Engineer: Which surface of the target, a DUF6036 domain-containing protein from Thermoleophilia, does this nanobody cover?

Target: MTPQAEDPDARRPPDVERIFATLAAHDVDYVVVGGLAVQTHGHMRTTFDIDIYPRPTPDNLGRLADALRALEARALNPGSEEIDISAAMLPRATLWQFDSRDGAIDVLHDAPGAPPYEELRAGALVIQLGGLEIAIAGRDDLISMKRAGARPVDLDDLAVLTEPPPPDN

Starting nanobody: DVQLVESGGGVVQPGGSLRLSCVASGYSIKYLHIGWYRQAPGKEREKVAHIDPDGSTSYADSAKGRFTISRDESKNTVYLQMNSLRPEDTAAYYCRALSLDSLRFYWGQGTLVTVSS

Predicted structure:
């Protein structure tokens, strides 16, 4: 928790809220798919990572590029240190890993196991973060993507996502 | 609560200029994401320009090179300077804020811009 102060800066939202606020303010259409999405479905994680699947239209990717620049994002992908973030750049990889002022952001494009964006969005769970609505990928879509990805963290996520939940009520 | 009041709209000939103002109250603009949006009759509302709390700006392609968003923190006001106006810029113009405290959107009531020969 930040120190208490009378200055509005001392009362600003956590860094994750600043990322979502910036995306919302730039009118970016996206679905959250990574660790936060797994956490929403009942898996505890010790650190917050934001993985997003944006609507892959040129206009939306342009707004995402603007948001990423406002976050002072830099791509970590090999050979990308001097690449300007743009609508044209984002579809060139299935995964872009960014560092930003407010935390790590991963951006997916045409990811294995993902349905077309409109189906991903239609199946999403919407949660509230303050006055913002955040679309979180549905359980079945998350499972499909994690199985196709097969990274070590994906296998851990699959174990949690496919474990029976505790009995309701 | 953030309240926004736009002004500065009017009728202007093609090639002319207008400066729109968005006066905010209830919160300091240095902690707001503020955008200008426009909606022509029968068309969808579209973003025109944006300014982040740290002062970073961005523009829709239709506005680049002609429009400039700026702010004056001492007057708690955001401006949209519109140059080289065209008939297709005719629309109602709105400012929108997103506050970092509430994570809520707030809209002004709009100001009308008409560009006609």
């Amino acid at each position: 928790m930040t120190p208490q102060a009378e200055d509005p800066d001392a009362r600003r939202p956590p860094d994750v809220e600043r990322i979502f606020a910036t995306l919302a303010a730039h009118d970016v259409d996206y679905v959250v798919v990574g660790g936060l999405a797994v956490q929403t479905h009942g898996h505890m994680r010790t650190t917050f990572d934001i993985d997003i699947y944006p609507r892959p239209t040129p206009d939306n990717l342009g707004r995402l590029a603007d948001a990423l620049r406002a976050l002072e994002a830099r791509a970590l992908n090999p050979g990308s240190e001097e690449i300007d973030i743009s609508a044209a750049m984002l579809p060139r990889a299935t995964l872009w890993q960014f560092d930003s002022r407010d935390g790590a952001i991963d951006v997916l494009h045409d990811a294995p196991g993902a349905p077309p964006y409109e189906e991903l969005r239609a199946g999403a769970l919407v949660i509230q973060l303050g006055g913002l609505e955040i679309a979180i990928a549905g359980r079945d879509d998350l499972i499909s993507m994690k199985r196709a990805g097969a990274r070590p963290v994906d296998l851990d996520d699959l174990a949690v996502l496919t474990e029976p939940p505790p009995p309701d009520n | 609560d953030v309240q926004l009041v736009e002004s500065g709209g009017g009728v202007v000939q093609p090639g002319g200029s207008l400066r729109l103002s968005c006066v905010a109250s209830g919160y300091s603009i240095k902690y707001l994401h503020i955008g200008w949006y426009r909606q022509a009759p029968g068309k969808e509302r579209e973003k025109v320009a944006h300014i982040d709390p740290d002062g970073s700006t961005s523009y829709a392609d239709s506005a680049k090179g002609r429009f400039t968003i700026s702010r004056d923190e001492s007057k708690n006001t955001v401006y949209l300077q519109m140059n080289s106006l065209r008939p297709e810029d005719t629309a109602a113009y709105y400012c929108r804020a997103l506050s970092l405290d509430s994570l809520r959107f707030y809209w002004g009531q709009g100001t009308l811009v008409t560009v006609s020969s």

Analyst: It covers two helical stretches, nearby loops and a strand edge. The target's Ala21, Ala24 and Ala25 form a nonpolar patch, with Asp27 close by. Numbering is sequential along each chain, not by an antibody scheme. Every structure and outcome here is a computed prediction of the interface, not a measurement.

Engineer: What does D52S in CDR2 do?

Analyst: The variant is predicted to bind much more weakly. The binder's Asp52 hydrogen-bonds to the target's His26, which a shorter, neutral serine may not reach. No reliable pose emerges to check that.

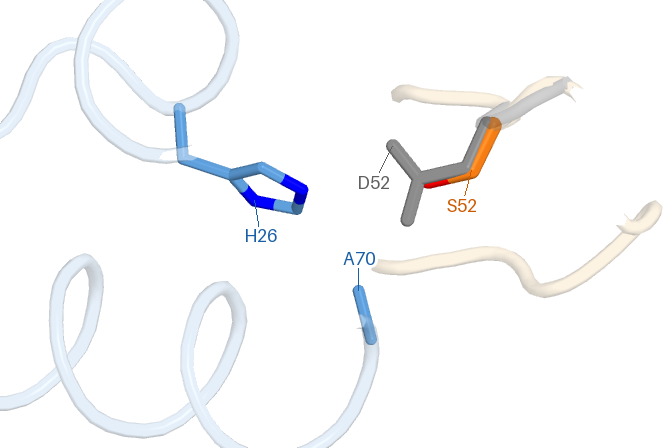
D52S overlaid on the earlier pose by target His26 and Ala70, with the old side chain gray, the new one orange and target residues blue. Only one of the repeated predictions is pictured each time, with dashes for its possible hydrogen bonds; the description keeps to bonds found in a majority of the models.

Engineer: And F105S in CDR3?

Analyst: Predicted binding is far weaker. The binder's Phe105 rests against the target's Ala24 and Leu132. A small polar serine probably leaves them uncovered, though its placement is uncertain.

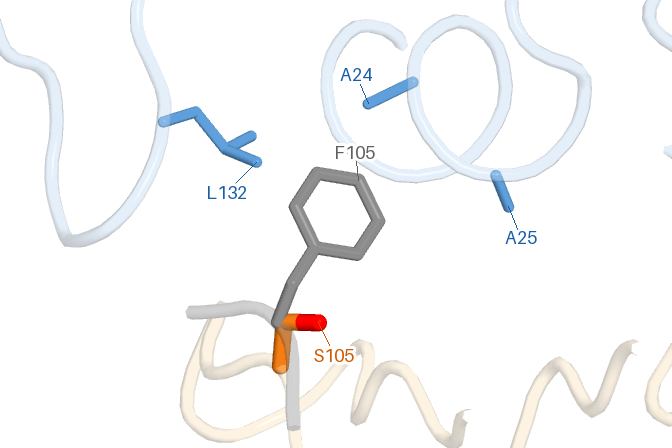
F105S with target Ala24, Ala25 and Leu132.

Engineer: What about Y31N, R96K and F105V together?

Analyst: These too are predicted to bind much more weakly, without a dependable pose. The binder's Tyr31 has no steady contact, but its Arg96 salt-bridges to the target's Asp27 and hydrogen-bonds to the Ala25 backbone. Lysine may not manage both, and valine offers less surface than Phe105. The blame can't be divided.

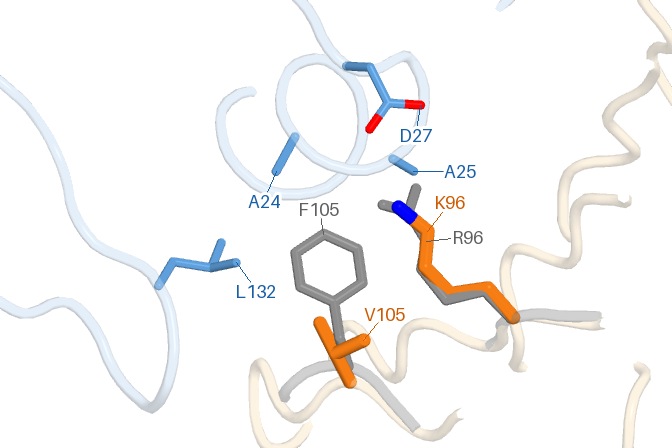
F105V and R96K overlaid on the earlier pose by target Ala24, Ala25, Asp27 and Leu132.

Engineer: D52L, R96A and L103V?

Analyst: Binding is expected to be far weaker, and the pose is unresolved. The first two remove side chains that bond to the target's His26 and Asp27. The third shortens the binder's Leu103, which nestles among the target's Glu17, Leu129, Gly130 and Leu132 while pairing backbones with Gly131 and Leu132. Any of them could matter.

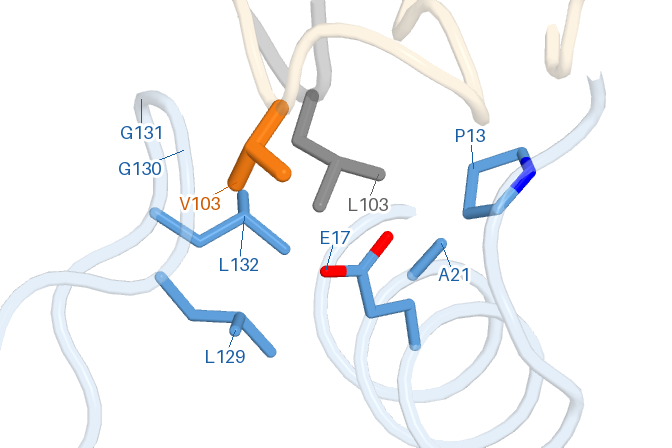
L103V overlaid on the earlier pose among target Glu17, Leu129, Gly131 and Leu132.

Engineer: How does D54E in CDR2 fare?

Analyst: It is predicted to bind more tightly and becomes the running best. The binder's Asp54 pairs with the target's Arg101 but sits near the like-charged Glu72. Glutamate, one carbon longer, avoids that encounter, lies against Arg101 and salt-bridges to both Arg101 and Arg18. The extra reach likely explains the gain.

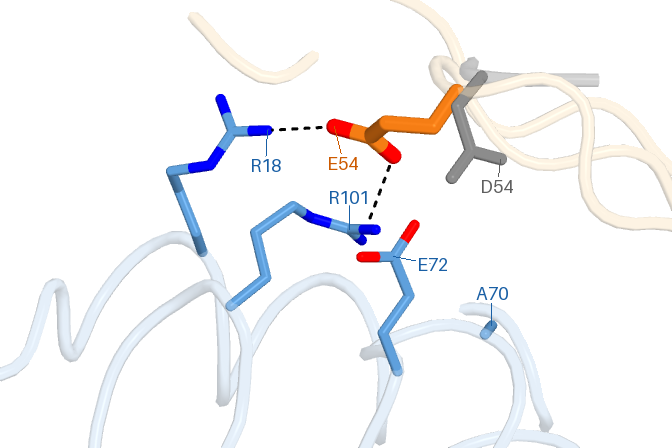
D54E with target Arg18, Glu72 and Arg101.

Engineer: What if L98F is added in CDR3?

Analyst: The prediction is much weaker binding, with no trustworthy pose. The binder's Leu98 touches the target's Ala21 and Ala25, where an aromatic ring may be too bulky.

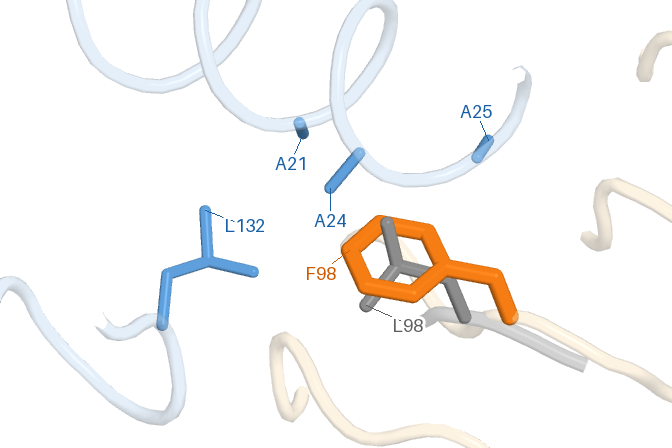
L98F with target Ala21, Ala24, Ala25 and Leu132.

Engineer: And D52S, now alongside Glu54?

Analyst: This time the variant is predicted to bind more tightly, so it becomes the running best. Ser52 loses the hydrogen bond to the target's His26 and makes no steady contact, so the contacts don't explain the gain. Perhaps Glu54 now anchors the loop. Evidently this mutation's effect depends on its background.

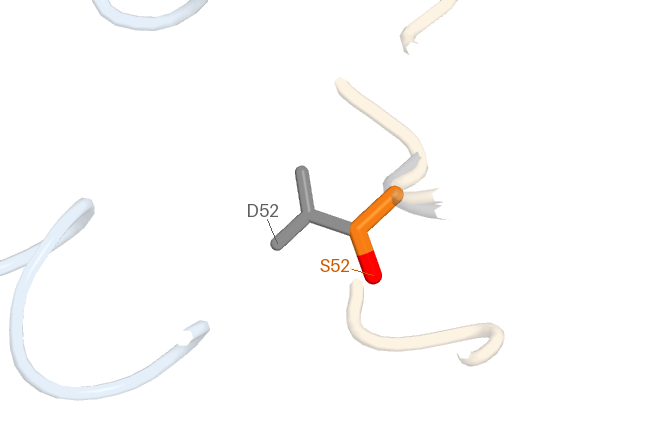
D52S with the old binder overlaid on the new pose and no target residue near enough to draw.

Engineer: What comes of S56A, L98P and L103I?

Analyst: Far weaker binding is predicted, and the binder's placement is unclear. Its Ser56 touches the target's Ala70, while Leu98 and Leu103 cover nonpolar surface. Proline could distort CDR3 and isoleucine branches closer to the backbone, but no mutation is isolated.

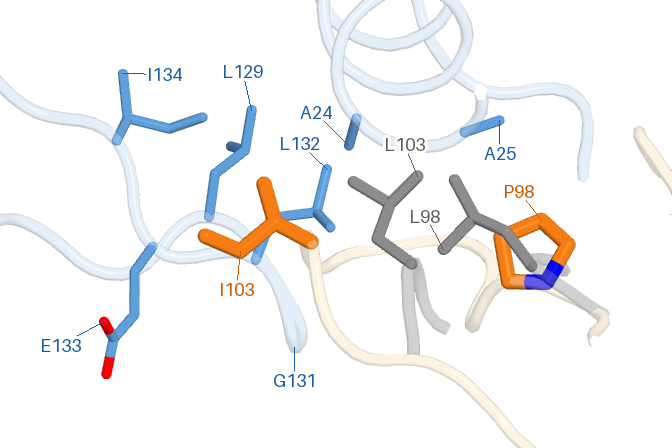
L103I and L98P overlaid on the earlier pose by target Ala24, Ala25, Leu129 and Leu132.

Engineer: Y27D, E54K and D101N?

Analyst: That variant is predicted to bind more weakly. Lys54 replaces two salt bridges with a positive charge beside the target's Arg101, the likeliest culprit. The binder's positions 27 and 101 have little or no contact before or after. Its Leu98 gains the target's Leu132, but its Lys47 loses bonds to Ala25 and Asp27, and its Ser102 loses a backbone bond to Gly131.

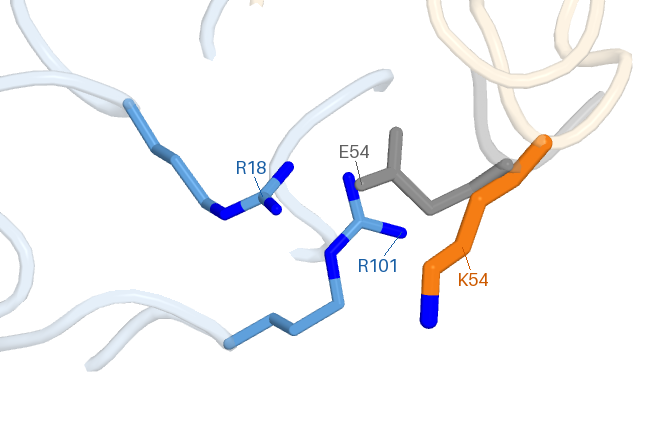
E54K with target Arg18 and Arg101.

Engineer: What does S102T do in CDR3?

Analyst: Predicted binding is essentially unchanged, so the running best stays. Either residue bonds to the target's Gly131 through the backbone, which needs no particular side chain. The binder's Tyr31 also picks up the target's Pro3, without evident benefit.

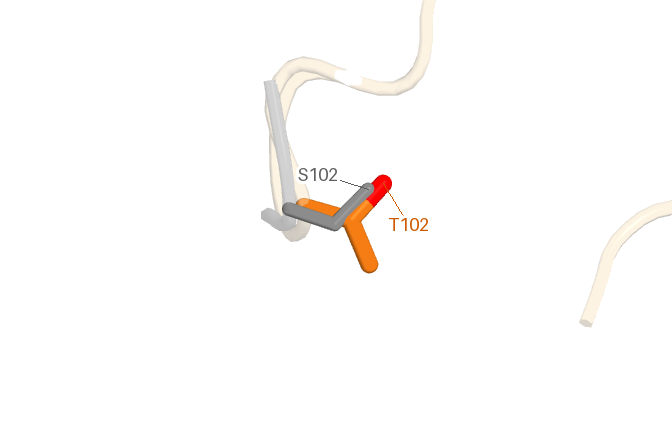
S102T with no target residue near enough to draw.

Engineer: And Y27I in CDR1?

Analyst: It is predicted to bind much more weakly. The binder's Tyr27 only grazes the target's Ala5, and isoleucine makes no steady contact. The binder's Phe105 also loses a contact it now has with the target's Ala25. That hardly explains so large a drop; tyrosine may support the loop's shape.

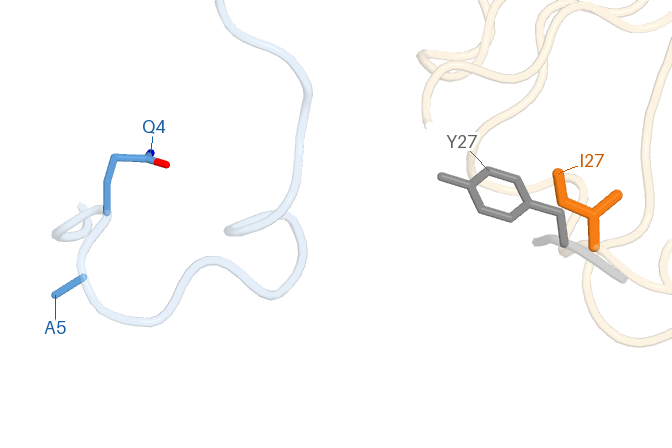
Y27I with target Gln4 and Ala5.

Engineer: L103W?

Analyst: Modelled binding is far weaker, with no settled pose. Tryptophan probably overfills the space leucine occupies between the target's Glu17, Leu129 and Leu132.

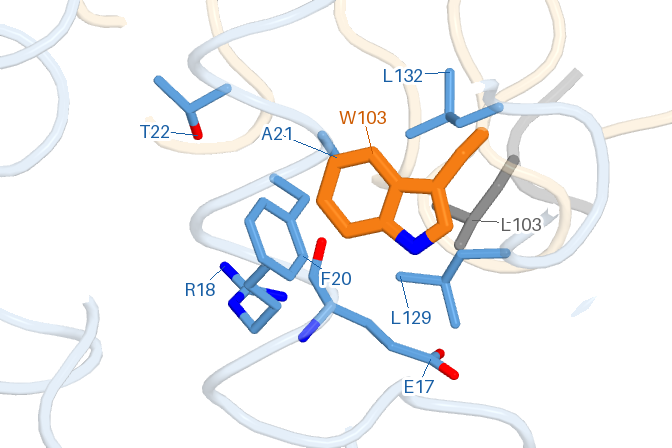
L103W overlaid on the earlier pose among target Glu17, Ala21, Leu129 and Leu132.

Engineer: How about S56D, S58R and S102T?

Analyst: Together they are predicted to bind much more weakly. Yet the binder's Asp56 keeps the target's Ala70 and adds a salt bridge to Arg101, and its Arg58 still touches Asp66. Its Thr102 keeps the backbone bond, while its Phe105 loses Ala25. The contacts explain little, but since S102T alone is neutral, the new charges are suspect.

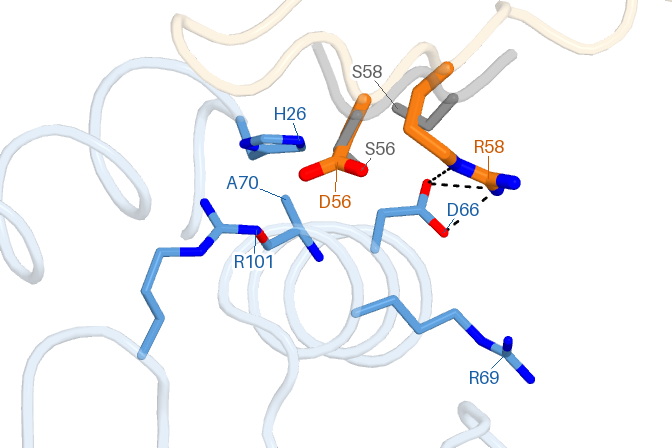
S58R and S56D with target Asp66, Ala70 and Arg101.

Engineer: And L103Q?

Analyst: Much weaker binding is predicted, and the pose is in doubt. Glutamine is near leucine's size, but its polar amide probably suits the target's Leu129 and Leu132 poorly.

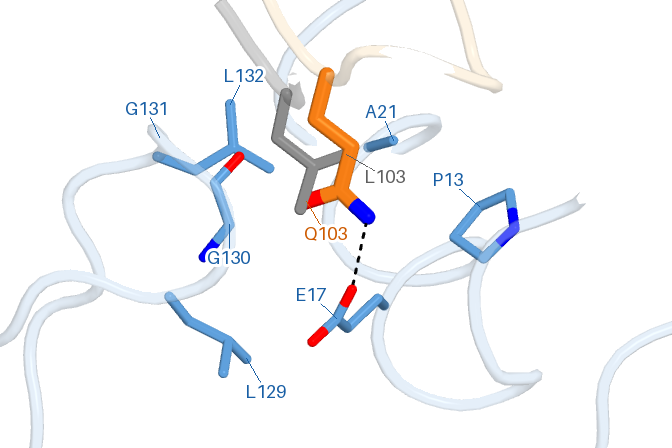
L103Q with target Glu17, Leu129 and Leu132.

Engineer: What about H50L, S56I and S102T?

Analyst: This variant is predicted to bind more tightly and becomes the running best. The binder's Leu50 covers the target's Ala25 and His26 as histidine does, and its Ile56 extends from Ala70 to Glu72. Its Thr102 keeps the Gly131 bond, and its Lys47 trades Ala25 and Asp27 for a salt bridge with Asp66. Added nonpolar contact in CDR2 plausibly helps, though neither mutation there is isolated.

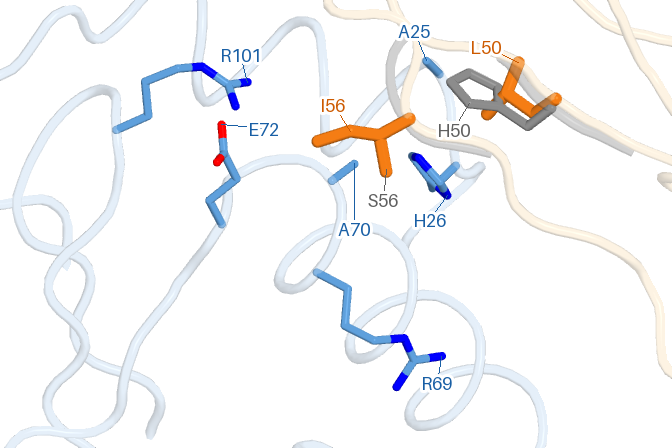
S56I and H50L with target Ala25, His26, Ala70 and Glu72.

Engineer: Which design is best overall?

Analyst: That one, carrying H50L, D52S, D54E, S56I and S102T. It is predicted to bind far more tightly than the start, with a confidently modelled interface.

Final nanobody: DVQLVESGGGVVQPGGSLRLSCVASGYSIKYLHIGWYRQAPGKEREKVALISPEGITSYADSAKGRFTISRDESKNTVYLQMNSLRPEDTAAYYCRALSLDTLRFYWGQGTLVTVSS

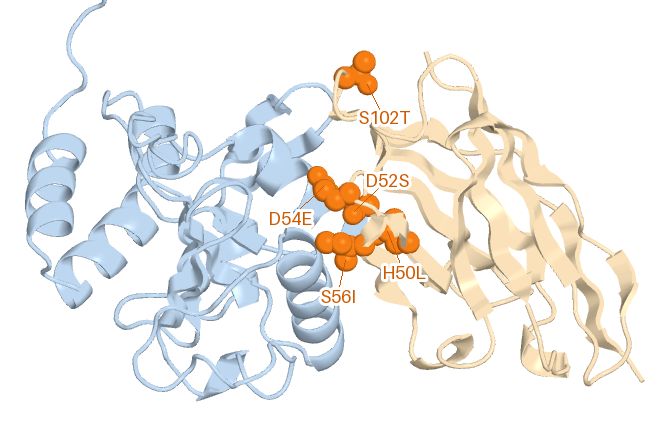
The final complex, target pale blue and binder pale orange, with side chains changed from the start as orange spheres.

Engineer: So what does this target want from a binder?

Analyst: The predictions favor nonpolar CDR3 side chains that fit closely: Leu98 and Phe105 over the target's alanine patch, and Leu103 at its strand edge, with backbone pairing there. The binder's Arg96 and framework Tyr37 hold the target's Asp27, and its His33 adds cover on the helix. In CDR2 they favor glutamate at 54 to reach the target's two arginines, serine at 52 once that glutamate is present, and Leu50 with Ile56.

They disfavor extra bulk at binder positions 98 and 103, polar side chains at 103 and 105, and isoleucine for Tyr27. Less certainly, they argue against a positive charge at 54 and the pairing of Asp56 with Arg58.